The surface covered by this nanobody, on a bacterial DUF2384 domain-containing protein, was a patch of helices and adjoining loops. Leucines and tryptophans made much of it hydrophobic, while aspartates in the loops added negative charge.

Target sequence: MATLAPEAADRGAVLTAAVARIADLWQWNNGRLGQVLGLSPATVSRLRHGQARLDPASKSFEAGQFLLRLFRSLDALLGSDDDAARRWLEADNLDLGGKPIDHVGTMRGLMGLCDYVDAWRARV

Starting nanobody: QVQLQESGGGLVQAGGSLRLSCAASGSIESMLASGWYRQAPGKEREFVATITARGKTNYADSVKGRFTISRDNAKNTVYLQMNSLKPEDTAVYYCAVLALYSSRRGRFRSYWGQGTQVTVSS

Co-folded model of the target and the binder:
């Protein structure tokens, strides 16, 4: 195998692979992932095909980190049931005043989703 | 709407057992996640246990090995089997569910029961 474990300098590649995998599991198109990362669908396509990586100094990288946190929290809450995760994201949620998926396009919205899901695991 | 009814609380001697039940009724289609929380006098409400629709469980460290959470999807009911009870387990126990409450409207909401008292005497 010519591919090595991620080096410290390859943290961009590691997060890129993670967010690409999340988009696959949640059946997101490049437009939706781009909305979260603040990137064009063309750039997202290159990220998902291993032709580009997130720059660790960028806001897109920060958004990717919160997306990964949301995925981990939701996966833990739902027992790795990706169908349930997709349904939760796409259905109206009266606690949130709308669909969770409509909140992923801003950093504040994404952080709010993380807080909502994390509260179920720690406290009410 | 959806209503939760806890039952099974009561007074028990230290070392004893109780089984709590939480029945969800109303326009509930499915319980995506369910859990038990407790609140002792003068303290904040704390996490006890959760169970997912697929049966994955999580427990607070203070109850691991003594408490078992389970669910019956056909009855929309969640259970908490509490063994080896200690006086520090004394609290009001609340059931909570994250549920799809309207089968054709596709809306999620968290719901909370009124609580059931568990008192463990030394």
């Amino acid at each position: 195998m010519a591919t090595l474990a991620p080096e410290a300098a390859d943290r961009g590649a590691v997060l890129t692979a993670a967010v690409a995998r999340i988009a696959d599991l949640w059946q997101w198109n490049n437009g939706r992932l781009g909305q979260v990362l603040g990137l064009s669908p063309a750039t997202v396509s290159r990220l998902r095909h291993g032709q580009a990586r997130l720059d660790p100094a960028s806001k897109s990288f920060e958004a990717g980190q919160f997306l990964l946190r949301l995925f981990r929290s939701l996966d833990a809450l739902l027992g790795s049931d990706d169908d349930a995760a997709r349904r939760w994201l796409e259905a109206d949620n009266l606690d949130l005043g709308g669909k969770p998926i409509d909140h992923v396009g801003t950093m504040r919205g994404l952080m709010g989703l993380c807080d909502y899901v994390d509260a179920w695991r720690a406290r009410v | 709407q959806v209503q939760l009814q806890e039952s099974g609380g009561g007074l028990v001697q230290a070392g004893g057992s109780l089984r709590l039940s939480c029945a969800a009724s109303g326009s509930i289609e499915s319980m995506l996640a369910s859990g038990w929380y407790r609140q002792a006098p003068g303290k904040e409400r704390e996490f006890v246990a959760t169970i997912t629709a697929r049966g994955k469980t999580n427990y607070a460290d203070s109850v691991k090995g003594r408490f078992t959470i389970s669910r019956d999807n056909a009855k929309n009911t969640v259970y908490l089997q509490m063994n080896s009870l200690k006086p520090e387990d004394t609290a009001v126990y609340y059931c909570a569910v994250l549920a799809l409450y309207s089968s054709r409207r596709g809306r999620f909401r968290s719901y909370w029961g009124q609580g059931t008292q568990v008192t463990v005497s030394s």

Residues are numbered sequentially along each chain, with no antibody scheme. At the start, the binder's CDR1 loop lay against target Leu77, Ala84 and Trp88, and CDR2 reached Leu78, Gly79 and Asp81. CDR3 ran along the target loop from Ala91 to Asp95 and, together with the framework, met target Trp120. Every structure and binding effect described here was predicted by computer, not measured. A script chose the mutations, and each mutant was compared with the template, the best design up to that point.

## Mutant 1: Arg107Gln

Arg107Gln, in CDR3, left the ranking about the same. The arginine had rested against target Asp92 and formed a salt bridge with it. Neutral glutamine kept the contact without the charge pairing, which suggested that this bridge contributed little. The template kept Arg107.

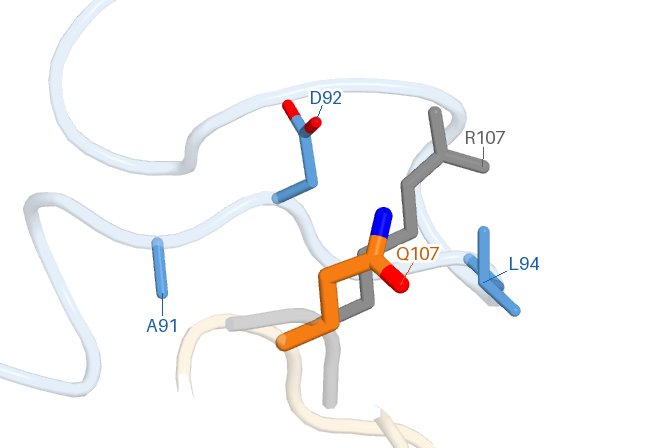
Arg107Gln, with the old side chain in gray, the new one in orange, and target Ala91, Asp92 and Leu94 in blue. Throughout, dashed lines are the polar contacts of just the one model drawn; some don't hold up in repeat predictions, and the text doesn't count them.

## Mutant 2: Arg54Lys

With Arg54Lys in CDR2, the modelled interface improved, and this mutant became the template. Both positive side chains lay against target Asp81 and formed a salt bridge with it. Elsewhere, binder Leu32 lost contact with target Ala84, and binder Tyr101 with target Leu94. These contacts did not explain the gain.

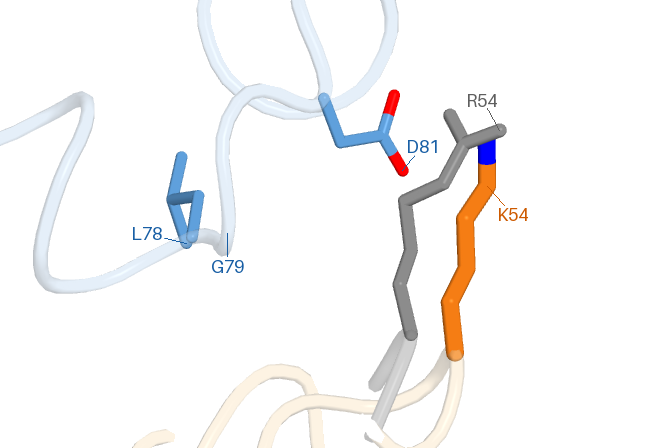
Arg54Lys beside target Leu78, Gly79 and Asp81.

## Mutant 3: Lys56Asn

The CDR2 mutation Lys56Asn ranked worse and was dropped. Lysine had leaned on target Gly79, whereas the shorter asparagine hydrogen-bonded to that residue's backbone. Binder Phe47 lost contact with target Ala122, although binder Arg107 regained a salt bridge to target Asp92 that the template lacked. The new polar contacts apparently did not repay the lost packing.

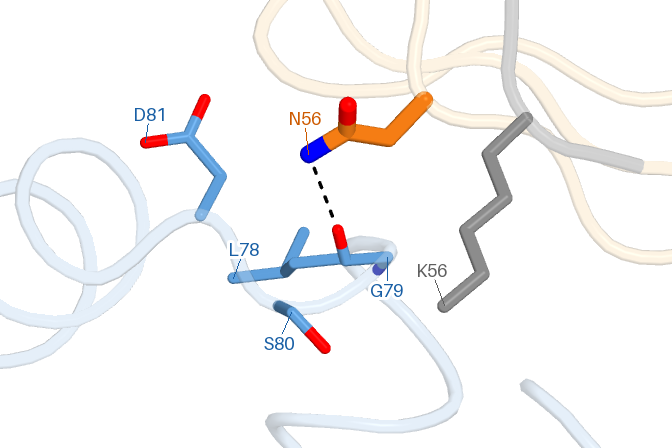
Lys56Asn with the target stretch from Leu78 to Asp81.

## Mutant 4: Arg109Ser

The modelled interface deteriorated with Arg109Ser in CDR3, so arginine stayed. In the template it had lain against target Leu94 and formed a salt bridge with Asp95. Serine still touched Leu94 but offered Asp95 a neutral hydrogen bond. Packing was also lost between binder Tyr37 and target Trp120, and between binder Lys56 and target Gly79. So small a side chain may have supported the overall fit less well.

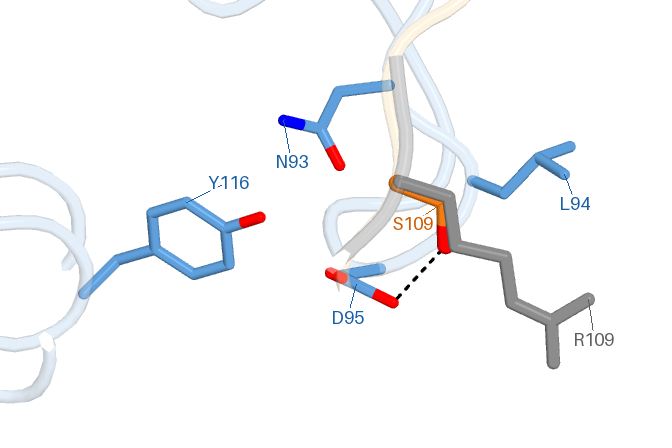
Arg109Ser among target Asn93, Leu94, Asp95 and Tyr116.

## Mutant 5: Gly106Arg

Gly106Arg, also in CDR3, ranked better and was carried forward. Glycine had made no lasting contact with the target, and arginine only grazed target Ala91. Replacing a flexible glycine might have steadied the loop, but the contacts gave no clear reason for the improvement.

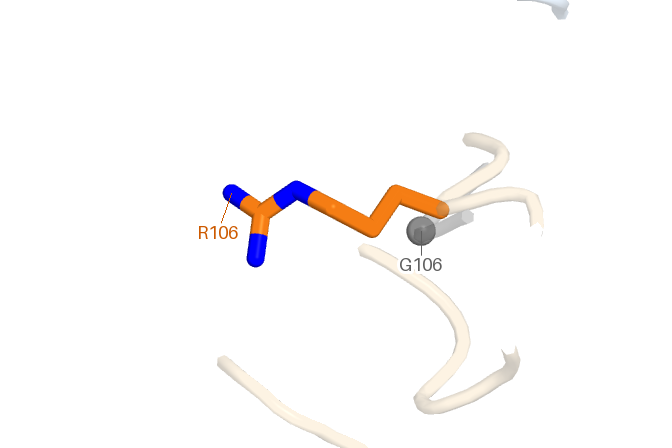
Gly106Arg, with no target residue near enough to be drawn.

## Mutant 6: Thr52Ile, Lys54Asn and Leu98Val

Combining Thr52Ile and Lys54Asn in CDR2 with Leu98Val in CDR3 gave a mutant that ranked far worse and was discarded. In the template, these positions had met target Leu78, Asp81 and Trp120, respectively. The mutant could not be placed reliably on the target, leaving its contacts unknown. Asparagine removed the charge that paired with Asp81, valine shortened the reach toward Trp120, and isoleucine added bulk near Leu78, but none could be blamed individually.

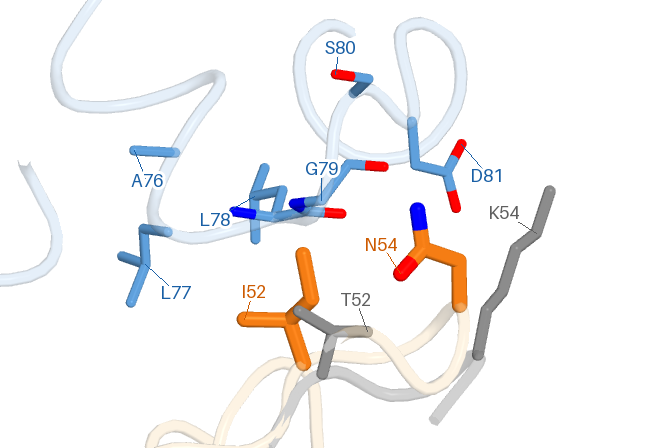
Thr52Ile and Lys54Asn, with the mutant laid onto the template's pose, beside target Ala76 through Asp81.

## Mutant 7: Arg109Leu

Arg109Leu made the modelled interface deteriorate sharply, and the template stood. The CDR3 arginine had rested on target Leu94, yet with leucine no dependable bound arrangement emerged. Although leucine suits a hydrophobic neighbor, it has nothing to offer the nearby target Asp95. Taken with the serine result, this suggested a need for both size and polarity.

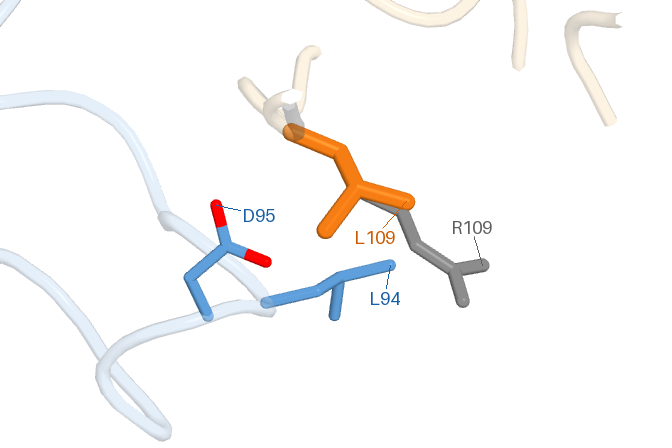
Arg109Leu next to target Leu94 and Asp95.

## Mutant 8: Asn58Val

The mutant carrying Asn58Val in CDR2 ranked far worse and was set aside. Asparagine had only brushed target Ala122, and valine made no consistent contact. So small a change in contacts did not account for so large a fall. The branched, nonpolar valine may have disturbed the binder's local shape.

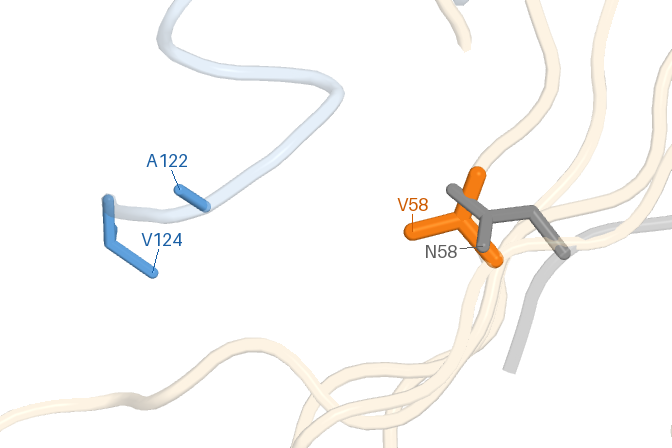
Asn58Val with target Ala122 and Val124.

## Mutant 9: Thr52Ile, Leu98Trp and Arg106Tyr

Together, Thr52Ile, Leu98Trp and Arg106Tyr ranked far below the template, and none was kept. Binder Thr52 had touched target Leu78, binder Leu98 had sat against target Trp120, and binder Arg106 had skimmed target Ala91. The mutant's placement was too uncertain to assign contacts. A bulky tryptophan could have crowded Trp120, but Thr52Ile, shared with mutant 6, was also a suspect, and the tyrosine was never tried alone.

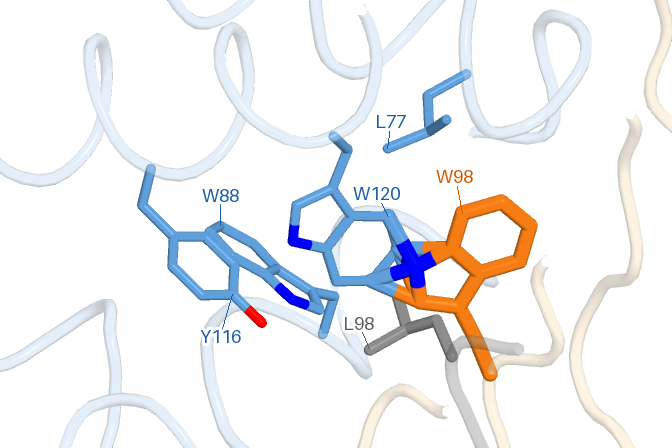
Leu98Trp amid target Leu77, Trp88, Tyr116 and Trp120.

## Mutant 10: Ala33Leu

Ala33Leu in CDR1 improved the modelled interface and joined the template. Alanine had reached only target Leu77, while leucine spanned both Leu77 and Trp120. Binder Asn58 also gained contact with target Arg121. The longer nonpolar side chain probably filled spare room between the helices, shielding more of their hydrophobic surface from water.

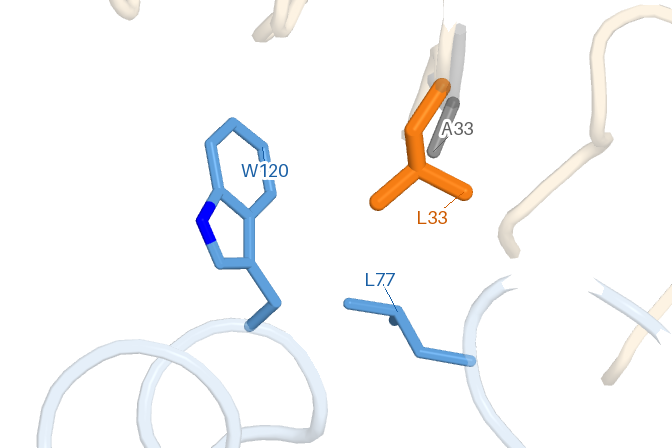
Ala33Leu alongside target Leu77 and Trp120.

## Mutant 11: Leu33Ile, Lys54Arg and Arg104Ser

The trio of Leu33Ile, Lys54Arg and Arg104Ser ranked about level with the template, which was retained. Isoleucine preserved the contacts with target Leu77 and Trp120, and arginine preserved the salt bridge to target Asp81. CDR3 position 104 had no persistent contact with either side chain. The swaps seemed to conserve the chemistry that mattered, though opposing effects could have cancelled, since lysine had earlier outranked arginine at position 54.

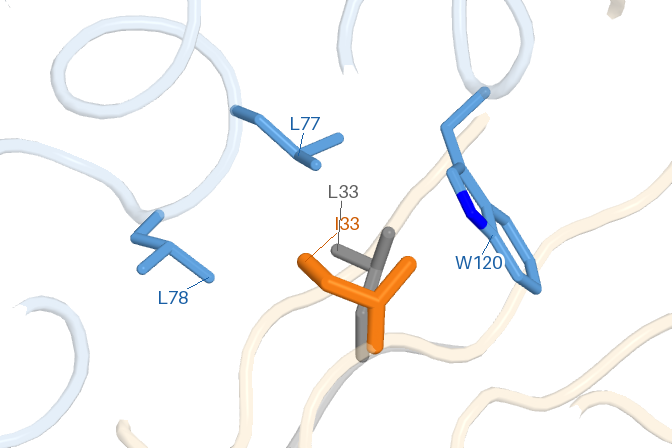
Leu33Ile with target Leu77, Leu78 and Trp120.

## Mutant 12: Ser110Thr

Ser110Thr in CDR3 made no appreciable difference to the ranking, so the template was unchanged. Serine had hydrogen-bonded to target Asp95 through both backbone and side chain while touching Trp120. Threonine did the same and added a hydrogen bond to target Tyr116. That extra bond brought no evident benefit, perhaps because polar groups must give up water to pair with each other.

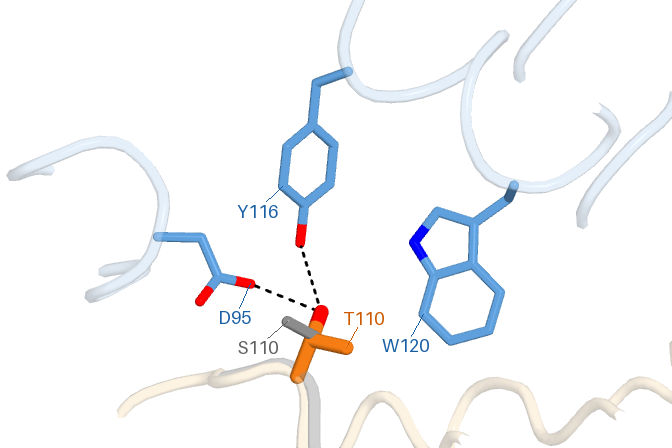
Ser110Thr near target Asp95, Tyr116 and Trp120.

## Mutant 13: Phe108Lys

A steep deterioration of the modelled interface followed Phe108Lys in CDR3, and it was rejected. Phenylalanine had nestled against target Trp88, Ala91 and Asn93, while its backbone hydrogen-bonded to the backbones of Asp92 and Leu94. With lysine, no trustworthy complex was predicted. A flexible, charged chain was probably a poor substitute for an aromatic ring beside Trp88.

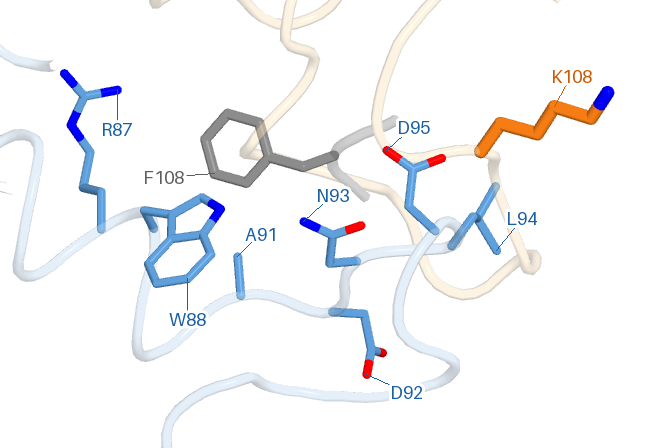
Phe108Lys, with the mutant laid onto the template's pose, by target Arg87, Trp88 and Ala91 through Asp95.

## Mutant 14: Ser110Gly

Ser110Gly ranked far worse and went no further. Glycine retained the backbone hydrogen bond to target Asp95, but lost serine's side-chain bond to that residue and its contact with Trp120. Binder Asn58 also parted from target Arg121. The small hydroxyl-bearing side chain appeared to help anchor CDR3, and glycine's flexibility may have added to the cost.

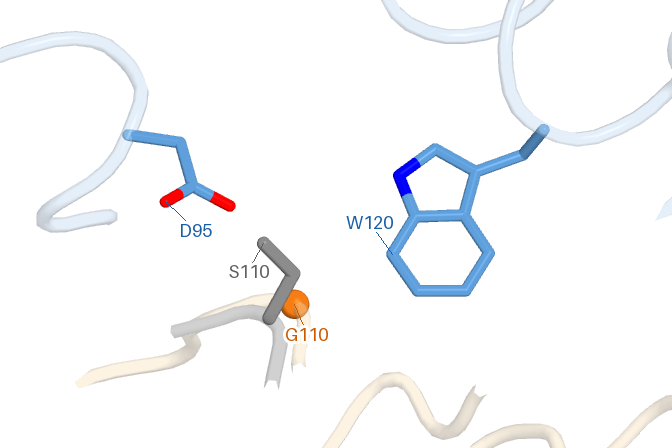
Ser110Gly beside target Asp95 and Trp120.

## Mutant 15: Ala96Leu, Arg105Asp and Phe108Gln

With Ala96Leu, Arg105Asp and Phe108Gln, all in CDR3, the modelled interface deteriorated greatly, and the template stayed. Leucine at position 96 touched target Trp120 as alanine had. Aspartate at 105 lost the salt bridge that arginine had made to target Asp92 in this template. Glutamine at 108 kept phenylalanine's neighbors and backbone pairing, and added hydrogen bonds to the backbones of target Trp88 and Ala91.

Binder Arg106 gained a backbone bond with target Asp92, but binder Leu32, Asn58 and Arg107 lost their packing against target Leu78, Arg121 and Asp92, respectively. Losing the aromatic ring was a plausible cause, given mutant 13, although the other mutations could have contributed.

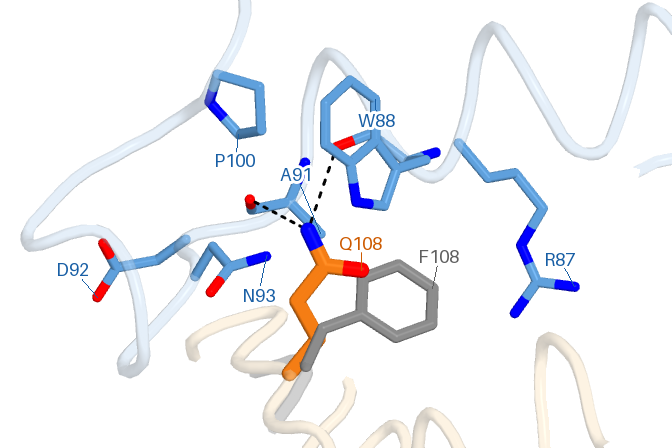
Phe108Gln with target residues including Trp88, Ala91, Asp92 and Asn93.

## Mutant 16: Thr52Ser, Arg109His and Ser110Thr

Thr52Ser, Arg109His and Ser110Thr ranked better as a set, and all entered the template. Serine maintained threonine's contact with target Leu78. Histidine lay on target Leu94, as arginine had, and hydrogen-bonded to Asp95. Threonine at 110 kept serine's contacts and again added a bond to target Tyr116.

In CDR2, Lys56 gained contact with target Leu78, and Asn58 hydrogen-bonded to the backbone of target Ala76, suggesting a closer fit. Because Ser110Thr alone had been neutral, the gain probably involved one or both of the other mutations.

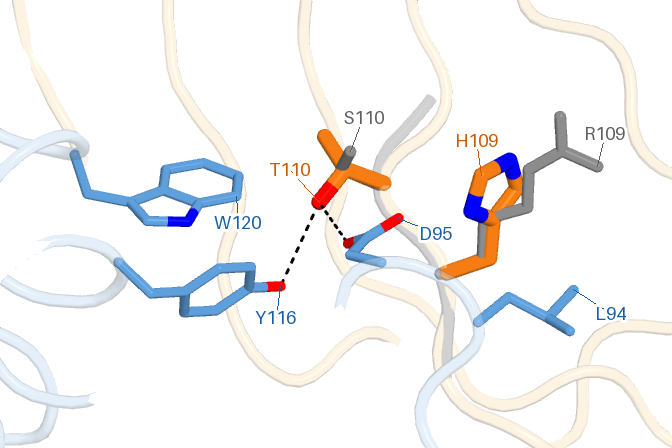
Ser110Thr and Arg109His with target Leu94, Asp95, Tyr116 and Trp120.

## Mutant 17: Arg106Glu

The ranking hardly moved with Arg106Glu, and arginine remained. Either residue made only glancing contact with target Asp92. Tolerance of a charge reversal suggested that the earlier gain at this CDR3 position owed more to replacing glycine than to adding positive charge.

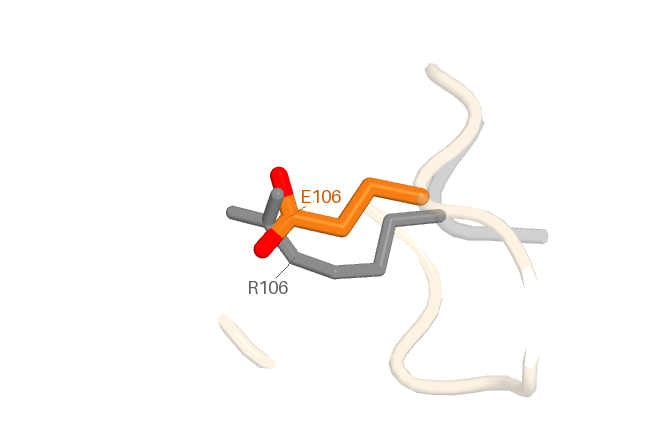
Arg106Glu, with no target residue close enough to appear.

## The final design

Mutant 16 was the best design overall and ranked far better than the starting nanobody, with a confidently predicted interface. It carried Ala33Leu, Thr52Ser, Arg54Lys, Gly106Arg, Arg109His and Ser110Thr.

Final sequence: QVQLQESGGGLVQAGGSLRLSCAASGSIESMLLSGWYRQAPGKEREFVATISAKGKTNYADSVKGRFTISRDNAKNTVYLQMNSLKPEDTAVYYCAVLALYSSRRRRFHTYWGQGTQVTVSS

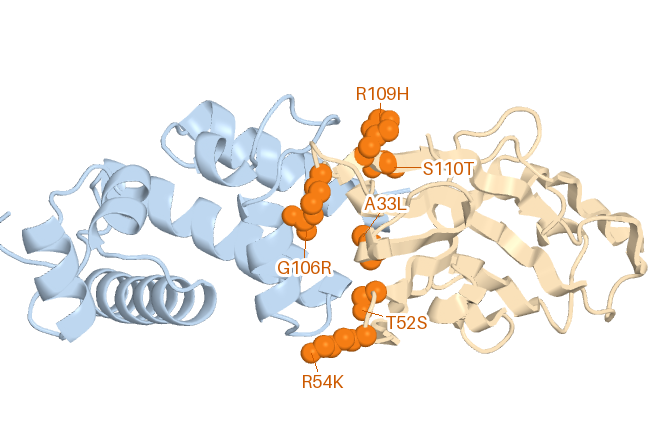
The whole final complex, with the target in pale blue, the binder in pale orange, and side chains that differ from the start as orange spheres.

## What this target wanted from a binder

The predictions favored hydrophobic cover for the target's tryptophans. Binder Phe108 and Leu32 met target Trp88, while binder Tyr37, Ala96 and Leu98 gathered around target Trp120. Leucine at binder position 33 linked target Leu77 and Trp120, and isoleucine appeared able to do likewise.

Around that core, they favored backbone pairing between CDR3 and the target loop, serine or threonine at binder position 110 for target Asp95, and a sizeable polar residue at 109, such as histidine or arginine. In CDR2, the preferred pattern was serine or threonine at 52, lysine at 54 facing target Asp81, lysine at 56 and asparagine at 58. Charge mattered little at binder positions 106 and 107, though 106 did better with a side chain.

The predictions disfavored lysine at binder position 108, glycine at 110, serine or leucine at 109, valine at 58 and asparagine at 56. Isoleucine at 52, glutamine at 108 and resizing Leu98 also looked risky, although these were tried only alongside other mutations.